User: The target is a DUF7352 domain-containing protein from Actinomycetes.

Target sequence: MTRAIHRYEVPVDDCWHAVDLTGEIVHVDSRSMHTVEIWAIHGPGEPTRRGFRVYGTGHPIPDDAIHVGTAIPPGGQLVWHLLELPETT

Starting antibody Fv: VH: EVQLVQSGAEVKKPGSSVKVSCKASGGTFNDYTISWVRQAPGQGLEWMGGILPIYGTTNYAQKFQGRVTITADESTSTAYMELSSLRSEDTAVYYCARHDFGDYKSPTASWGQGTLVTVSS VL: NFMLTQPHSVSESPGKTVTISCTRSSGSKMGHTVYWYQQRPGSAPTTVIYRYNKRPSGVPDRFSGSIDSSSNSASLTISGLKTEDEADYYCQSGLAFFLYMVFGGGTKLTVL

Advisor: None of these binders has been made or assayed, so all structures and binding effects are predictions.

User: Numbering sequentially along the heavy chain (HC) and light chain (LC), HC Phe101 rests against target His59. Is the binder with HC Phe101 to Ile predicted to be weaker or stronger?

Advisor: Weaker, so the starting design remains the incumbent. The mutant has no reliable modelled pose, but a flat aromatic ring probably suits the target histidine better than a branched aliphatic side chain does.

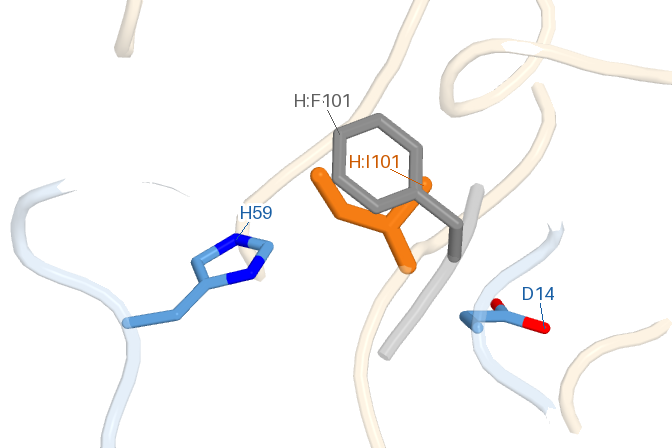
HC Phe101 to Ile near target Asp14 and His59, with the old side chain gray, the new one orange and target residues blue. In every panel, a dashed line is a polar contact in that particular model; some don't hold up in repeat predictions, and the text doesn't count them.

User: HC Tyr55 hydrogen-bonds to the backbone of target Thr57, and LC Tyr100 lies against target His34. I'm considering ordering HC Tyr55 to Ile with LC Tyr100 to Arg. Is it expected to bind better or worse than the incumbent?

Advisor: Worse; predicted binding drops. The new contacts are uncertain. Isoleucine has no hydroxyl to offer, and arginine replaces a ring with a flexible, charged chain, so either could be responsible.

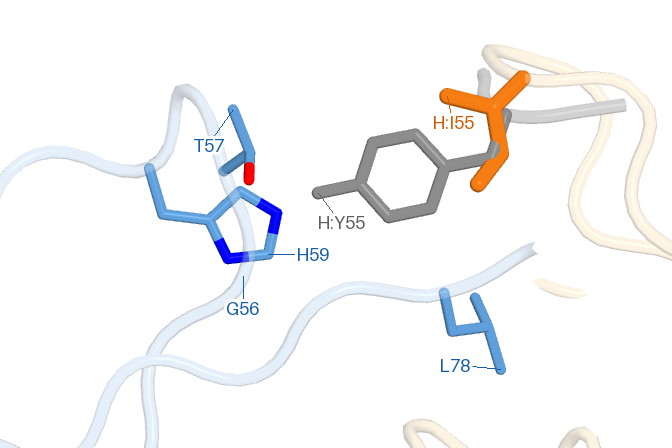
HC Tyr55 to Ile, overlaid on the earlier pose, with target Gly56, Thr57, His59 and Leu78.

User: HC Asp103 forms a salt bridge with target Arg53. LC Ala96 touches target Met33 and shares a backbone hydrogen bond with target Val12. Following HC Asp103 to Glu and LC Ala96 to Leu, how does the binder compare?

Advisor: It is predicted to bind far worse than the incumbent, and it cannot be placed with confidence. Glutamate may hold the charge too far out, or leucine may crowd a spot where the two backbones meet.

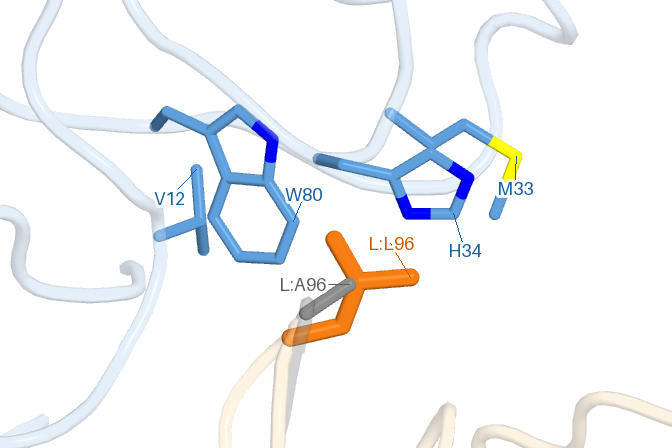
LC Ala96 to Leu among target Val12, Met33, His34 and Trp80.

User: LC Arg51 makes a salt bridge with target Asp14. Can you tell me how binding shifts, if at all, with LC Arg51 to Tyr?

Advisor: It shifts sharply downward in the prediction. No dependable pose emerges, but the likely cause is that neutral tyrosine cannot replace a positive charge beside the target's acidic loop.

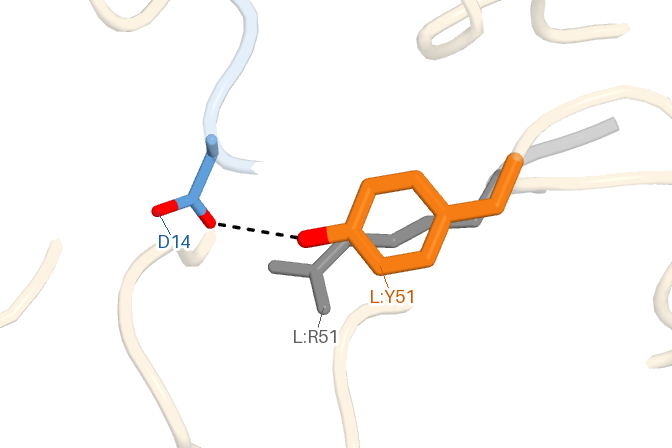
LC Arg51 to Tyr beside target Asp14.

User: LC His32 contacts target Cys15 and His17, and its backbone hydrogen-bonds to target Asp13. HC Tyr55 bonds to target Thr57. Pick the word for HC Tyr55 to Phe with LC His32 to Asn: stronger or weaker?

Advisor: Weaker, as computed, with the new contacts unresolved. Phenylalanine lacks the hydrogen-bonding hydroxyl, while the smaller asparagine may cover less of the target. Their effects cannot be separated here.

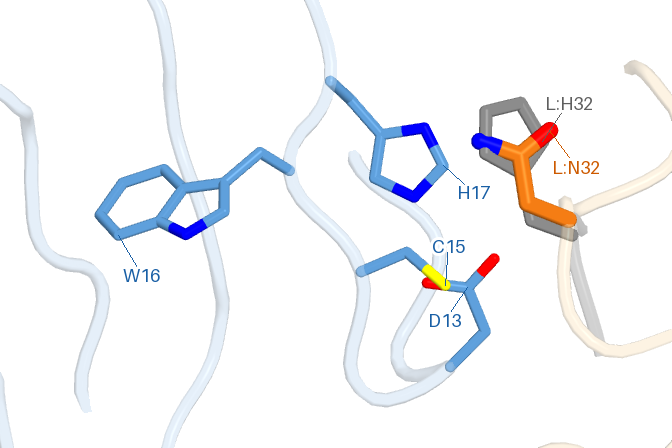
LC His32 to Asn with target Asp13, Cys15, Trp16 and His17.

User: HC Pro107 has no consistent target contact, while LC His32 meets target Asp13, Cys15 and His17. Weaker or stronger: the binder with HC Pro107 to Arg and LC His32 to Lys?

Advisor: Stronger by prediction, and this mutant becomes the incumbent. HC Arg107 forms a salt bridge with target Asp14. LC Lys32 keeps the histidine's contacts and adds a hydrogen bond to the backbone of target Trp16. Elsewhere, LC Phe97 gains contact with target His59. Long, positive side chains plausibly suit this acidic loop, reaching both carboxylates and backbone oxygens.

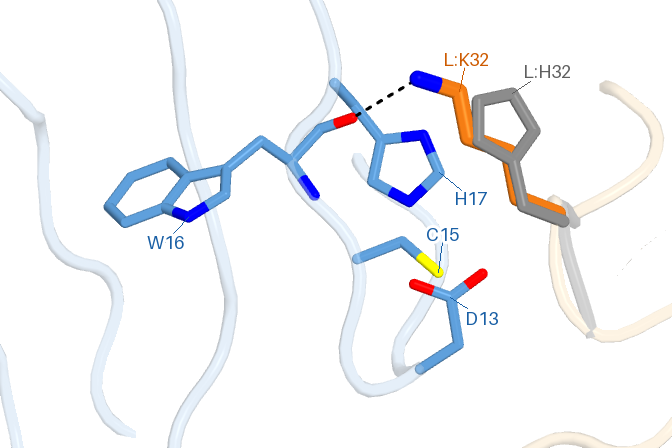
LC His32 to Lys with target Asp13, Cys15, Trp16 and His17.

User: LC Arg51 now engages both the charge and the backbone of target Asp14. LC Ala96 bonds to target Val12 and touches target Met33 and His34. If I order LC Arg51 to Thr with LC Ala96 to Val, should I expect better or worse binding?

Advisor: Much worse; predicted binding drops steeply, leaving no trustworthy pose. Threonine removes the charge, as tyrosine does, and branched valine may obstruct the backbone pairing.

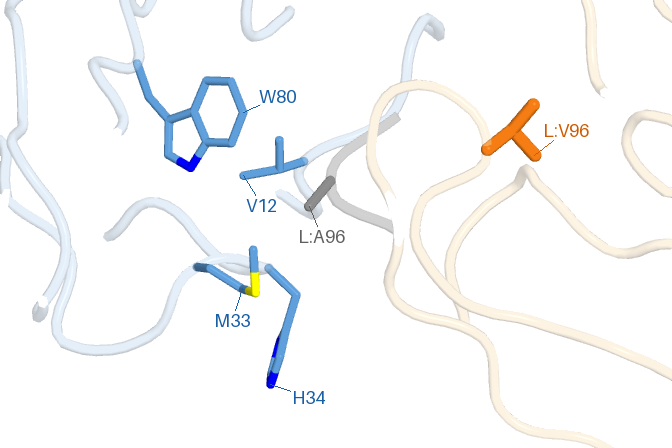
LC Ala96 to Val, overlaid on the earlier pose, with target Val12, Met33, His34 and Trp80.

User: HC Gly56 makes no lasting target contact, and LC Thr33 sits against target Asp13. After HC Gly56 to Asp and LC Thr33 to Ser, how does binding compare with the incumbent's?

Advisor: The mutant is predicted to bind better, so both mutations carry forward. LC Ser33 still touches target Asp13, and HC Asp56 finds no regular partner on the target. The contacts do not explain the gain.

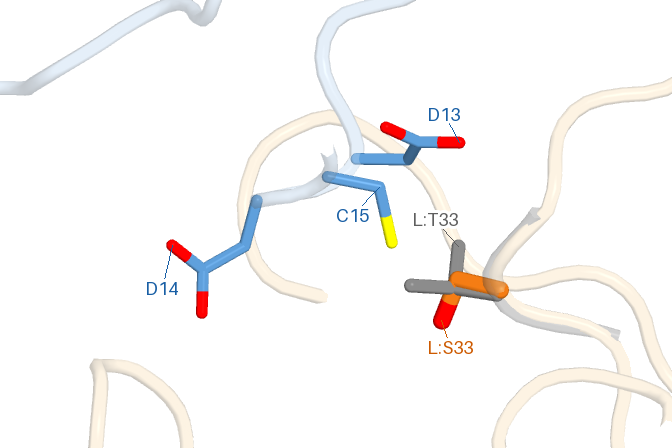
LC Thr33 to Ser beside target Asp13, Asp14 and Cys15.

User: HC Asp103 pairs with target Arg53, and LC Leu95 leans on target His34. How does binding shift, if at all, with HC Asp103 to Pro and LC Leu95 to Asp?

Advisor: Computed binding shifts a long way downward, and the bound arrangement is unclear. Proline cannot make the salt bridge and may distort its loop. Aspartate swaps a hydrophobic contact for a charge near an already acidic surface. Either could be costly.

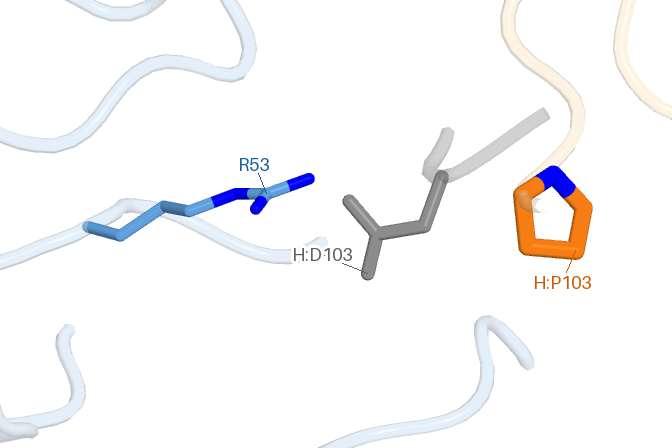
HC Asp103 to Pro, overlaid on the earlier pose, with target Arg53.

User: LC Lys32 contacts target Asp13, Cys15, Trp16 and His17, while LC Gly94 only grazes target Asp13. Which word fits LC Lys32 to His with LC Gly94 to Ser: stronger or weaker?

Advisor: Weaker, by a wide predicted margin. Neither new side chain can be located reliably. Histidine probably gives up the bond to target Trp16, and serine may need room that glycine does not.

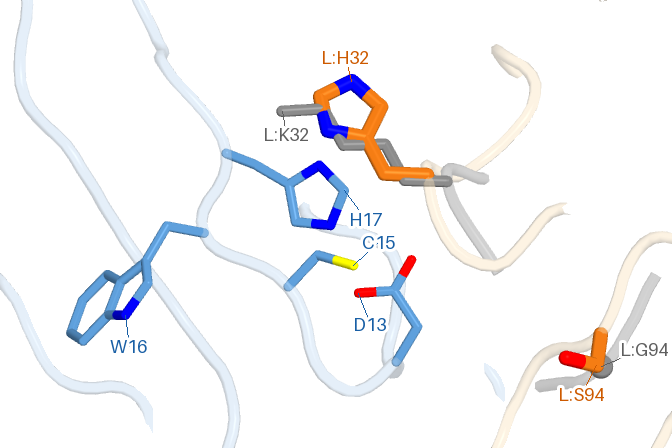
LC Lys32 to His and LC Gly94 to Ser with target Asp13, Cys15, Trp16 and His17.

User: HC Asn59, in CDR-H2, lies against target Met33, and LC Ser33, in CDR-L1, touches target Asp13. Weaker or stronger: the binder with HC Asn59 to Ala and LC Ser33 to His?

Advisor: Much weaker in the prediction, with no settled pose to inspect. Alanine may be too short to reach the target methionine, and a histidine ring may not fit where serine and threonine do. The loss cannot be assigned to either mutation alone.

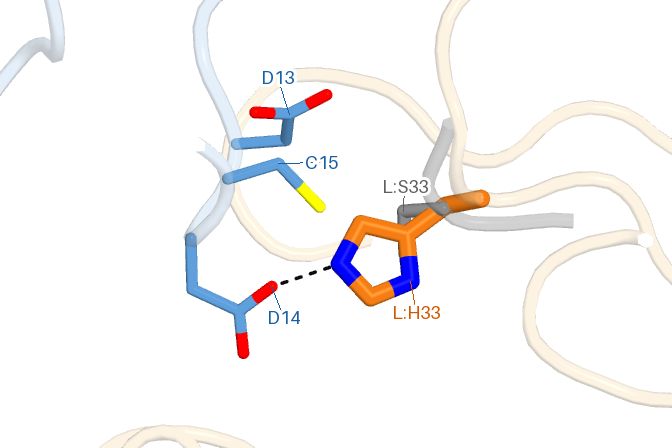
LC Ser33 to His beside target Asp13, Asp14 and Cys15.

User: HC Phe101, in CDR-H3, still rests on target His59. I'm deciding whether to order the HC Phe101 to Ser mutant. Is it expected to bind better or worse than the incumbent?

Advisor: Worse; computed binding drops. HC Ser101 loses that contact and merely brushes target Asp14. HC Arg107 also loses its salt bridge with target Asp14, though it is no longer close to the like charge of target Arg53. With both isoleucine and serine falling short, the ring seems to matter, perhaps also for positioning its loop.

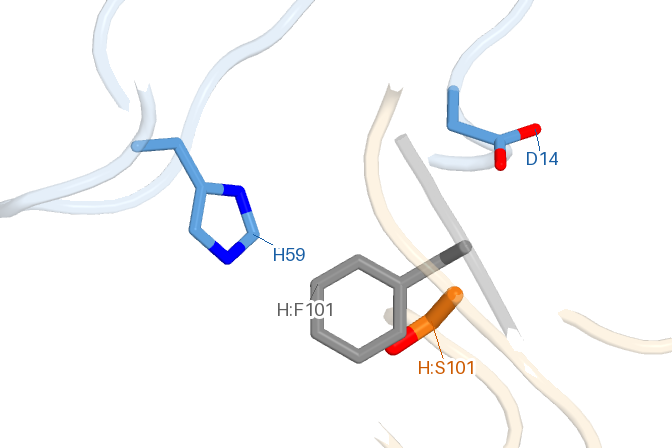
HC Phe101 to Ser near target Asp14 and His59.

User: HC Ile54 has no regular contact with the target, while LC Phe97, in CDR-L3, nestles among target Val12, Asp14, Tyr55, His59 and Trp80. Following HC Ile54 to Tyr and LC Phe97 to Asn, how does the binder compare with the incumbent?

Advisor: It is predicted to bind far worse, and its placement on the target is uncertain. A small, polar asparagine is unlikely to fill the largely aromatic pocket that holds the phenylalanine. That is the more obvious explanation, although the added bulk of HC Tyr54 could contribute.

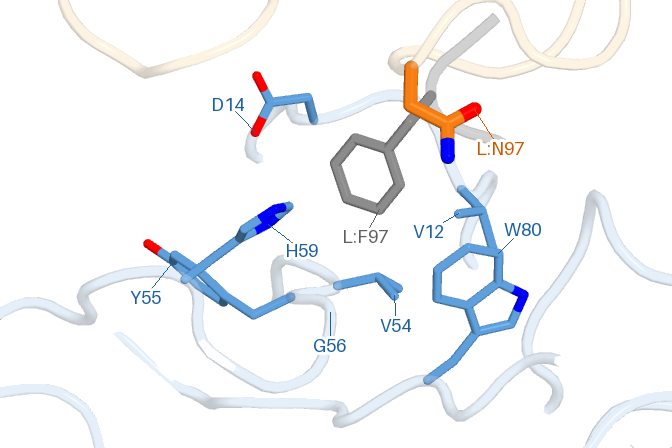
LC Phe97 to Asn, overlaid on the earlier pose, with target Val12, Asp14, Tyr55, His59 and Trp80.

User: LC Lys32 hydrogen-bonds to target Asp13 and Trp16 and lies against target Cys15 and His17. Can you tell me how binding shifts, if at all, with LC Lys32 to His alone?

Advisor: Predicted binding shifts downward. LC His32 keeps the contacts with target Asp13, Cys15 and His17 but loses the hydrogen bond to the backbone of target Trp16. Lysine therefore has an advantage of its own, probably from that bond and its positive charge. The drop is smaller than when LC Gly94 to Ser comes with it, which suggests that the serine carries a separate cost.

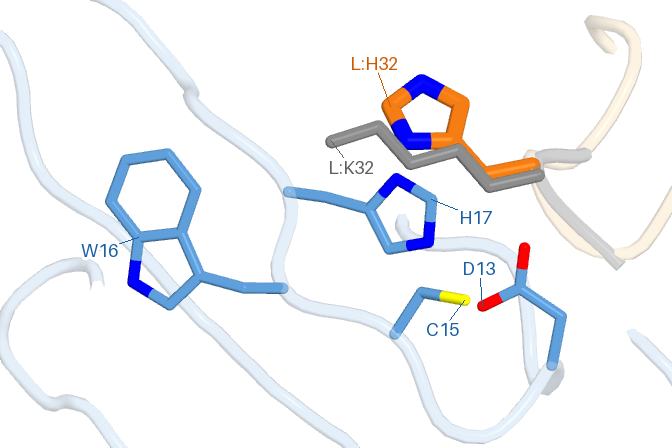
LC Lys32 to His with target Asp13, Cys15, Trp16 and His17.

User: LC Leu99, in CDR-L3, presses against target Leu78. Pick the word for the binding of the LC Leu99 to Asp mutant: stronger or weaker?

Advisor: Far weaker, as modelled, and the new contacts cannot be established. Two leucines make a natural hydrophobic pair. Aspartate would probably have to shed water to sit there, with no positive partner to repay that cost.

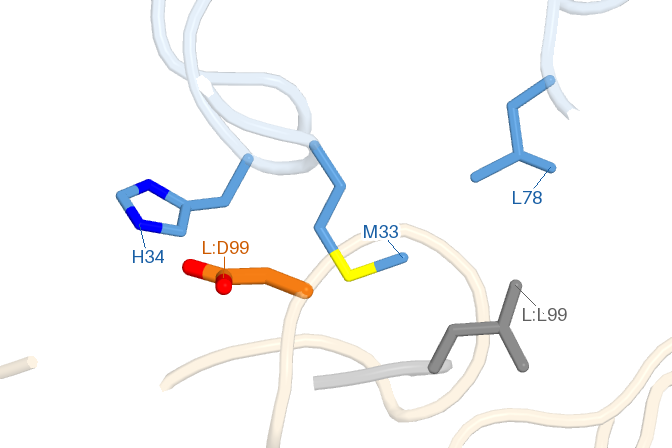
LC Leu99 to Asp, overlaid on the earlier pose, with target Met33, His34 and Leu78.

User: HC Asp100 sits in CDR-H3 without any persistent target contact. Weaker or stronger: the binder with HC Asp100 to Arg?

Advisor: Stronger by prediction, making this mutant the incumbent. HC Arg100 does not consistently touch the target either, and LC Arg51 now lies near the like charge of target Arg53, so the contacts do not account for the gain. Replacing a negative charge with a positive one might help at a distance from the target's acidic loop, or might alter the shape of CDR-H3.

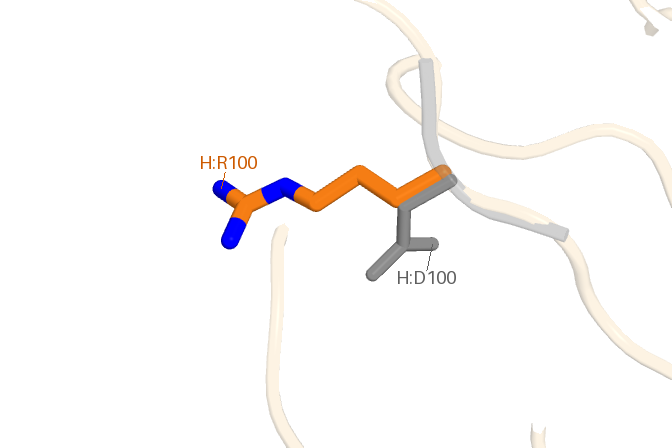
HC Asp100 to Arg, with no target residue close enough to be drawn.

User: Which design is best overall?

Advisor: The current incumbent, which is predicted to bind far better than the starting design. It carries HC Gly56 to Asp, HC Asp100 to Arg, HC Pro107 to Arg, LC His32 to Lys and LC Thr33 to Ser, and its interface is modelled with confidence.

Final sequence: VH: EVQLVQSGAEVKKPGSSVKVSCKASGGTFNDYTISWVRQAPGQGLEWMGGILPIYDTTNYAQKFQGRVTITADESTSTAYMELSSLRSEDTAVYYCARHRFGDYKSRTASWGQGTLVTVSS VL: NFMLTQPHSVSESPGKTVTISCTRSSGSKMGKSVYWYQQRPGSAPTTVIYRYNKRPSGVPDRFSGSIDSSSNSASLTISGLKTEDEADYYCQSGLAFFLYMVFGGGTKLTVL

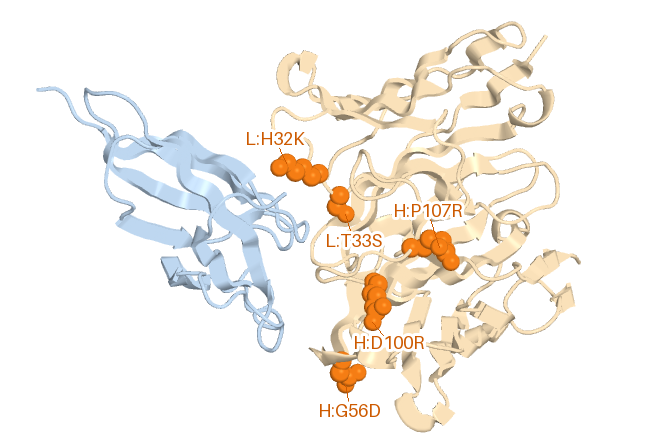
The whole final complex, with the target pale blue, the binder pale orange and the side chains that differ from the start as orange spheres.

User: What does this target want from a binder?

Advisor: The predictions favor positive, hydrogen-bonding side chains around the target's acidic loop. In the final model, LC Lys32 reaches the backbone of target Trp16, and LC Arg51 that of target Asp14. The case for HC Arg107 is less certain, since it is never introduced alone and its salt bridge is absent from the final interface. Opposite target Arg53, the short, negative HC Asp103 appears preferred.

They also favor aromatic and hydrophobic contacts: HC Phe101 on target His59, LC Leu99 on target Leu78, and LC Phe97 in the pocket lined by target Val12, Tyr55 and Trp80. HC Tyr55 supplies both a ring and hydrogen bonds, while LC Leu95 and LC Tyr100 cover target His34. Where the binder closely approaches target Val12 and Asp13, small residues seem best, namely LC Ser33, LC Gly94 and LC Ala96.

The single mutations argue most clearly against removing the charge at LC position 51, the lysine at LC position 32 or the ring at HC position 101, and against an acid at LC position 99. The paired mutations suggest, less firmly, avoiding bulk at the small positions and polar replacements for LC Leu95 or LC Phe97.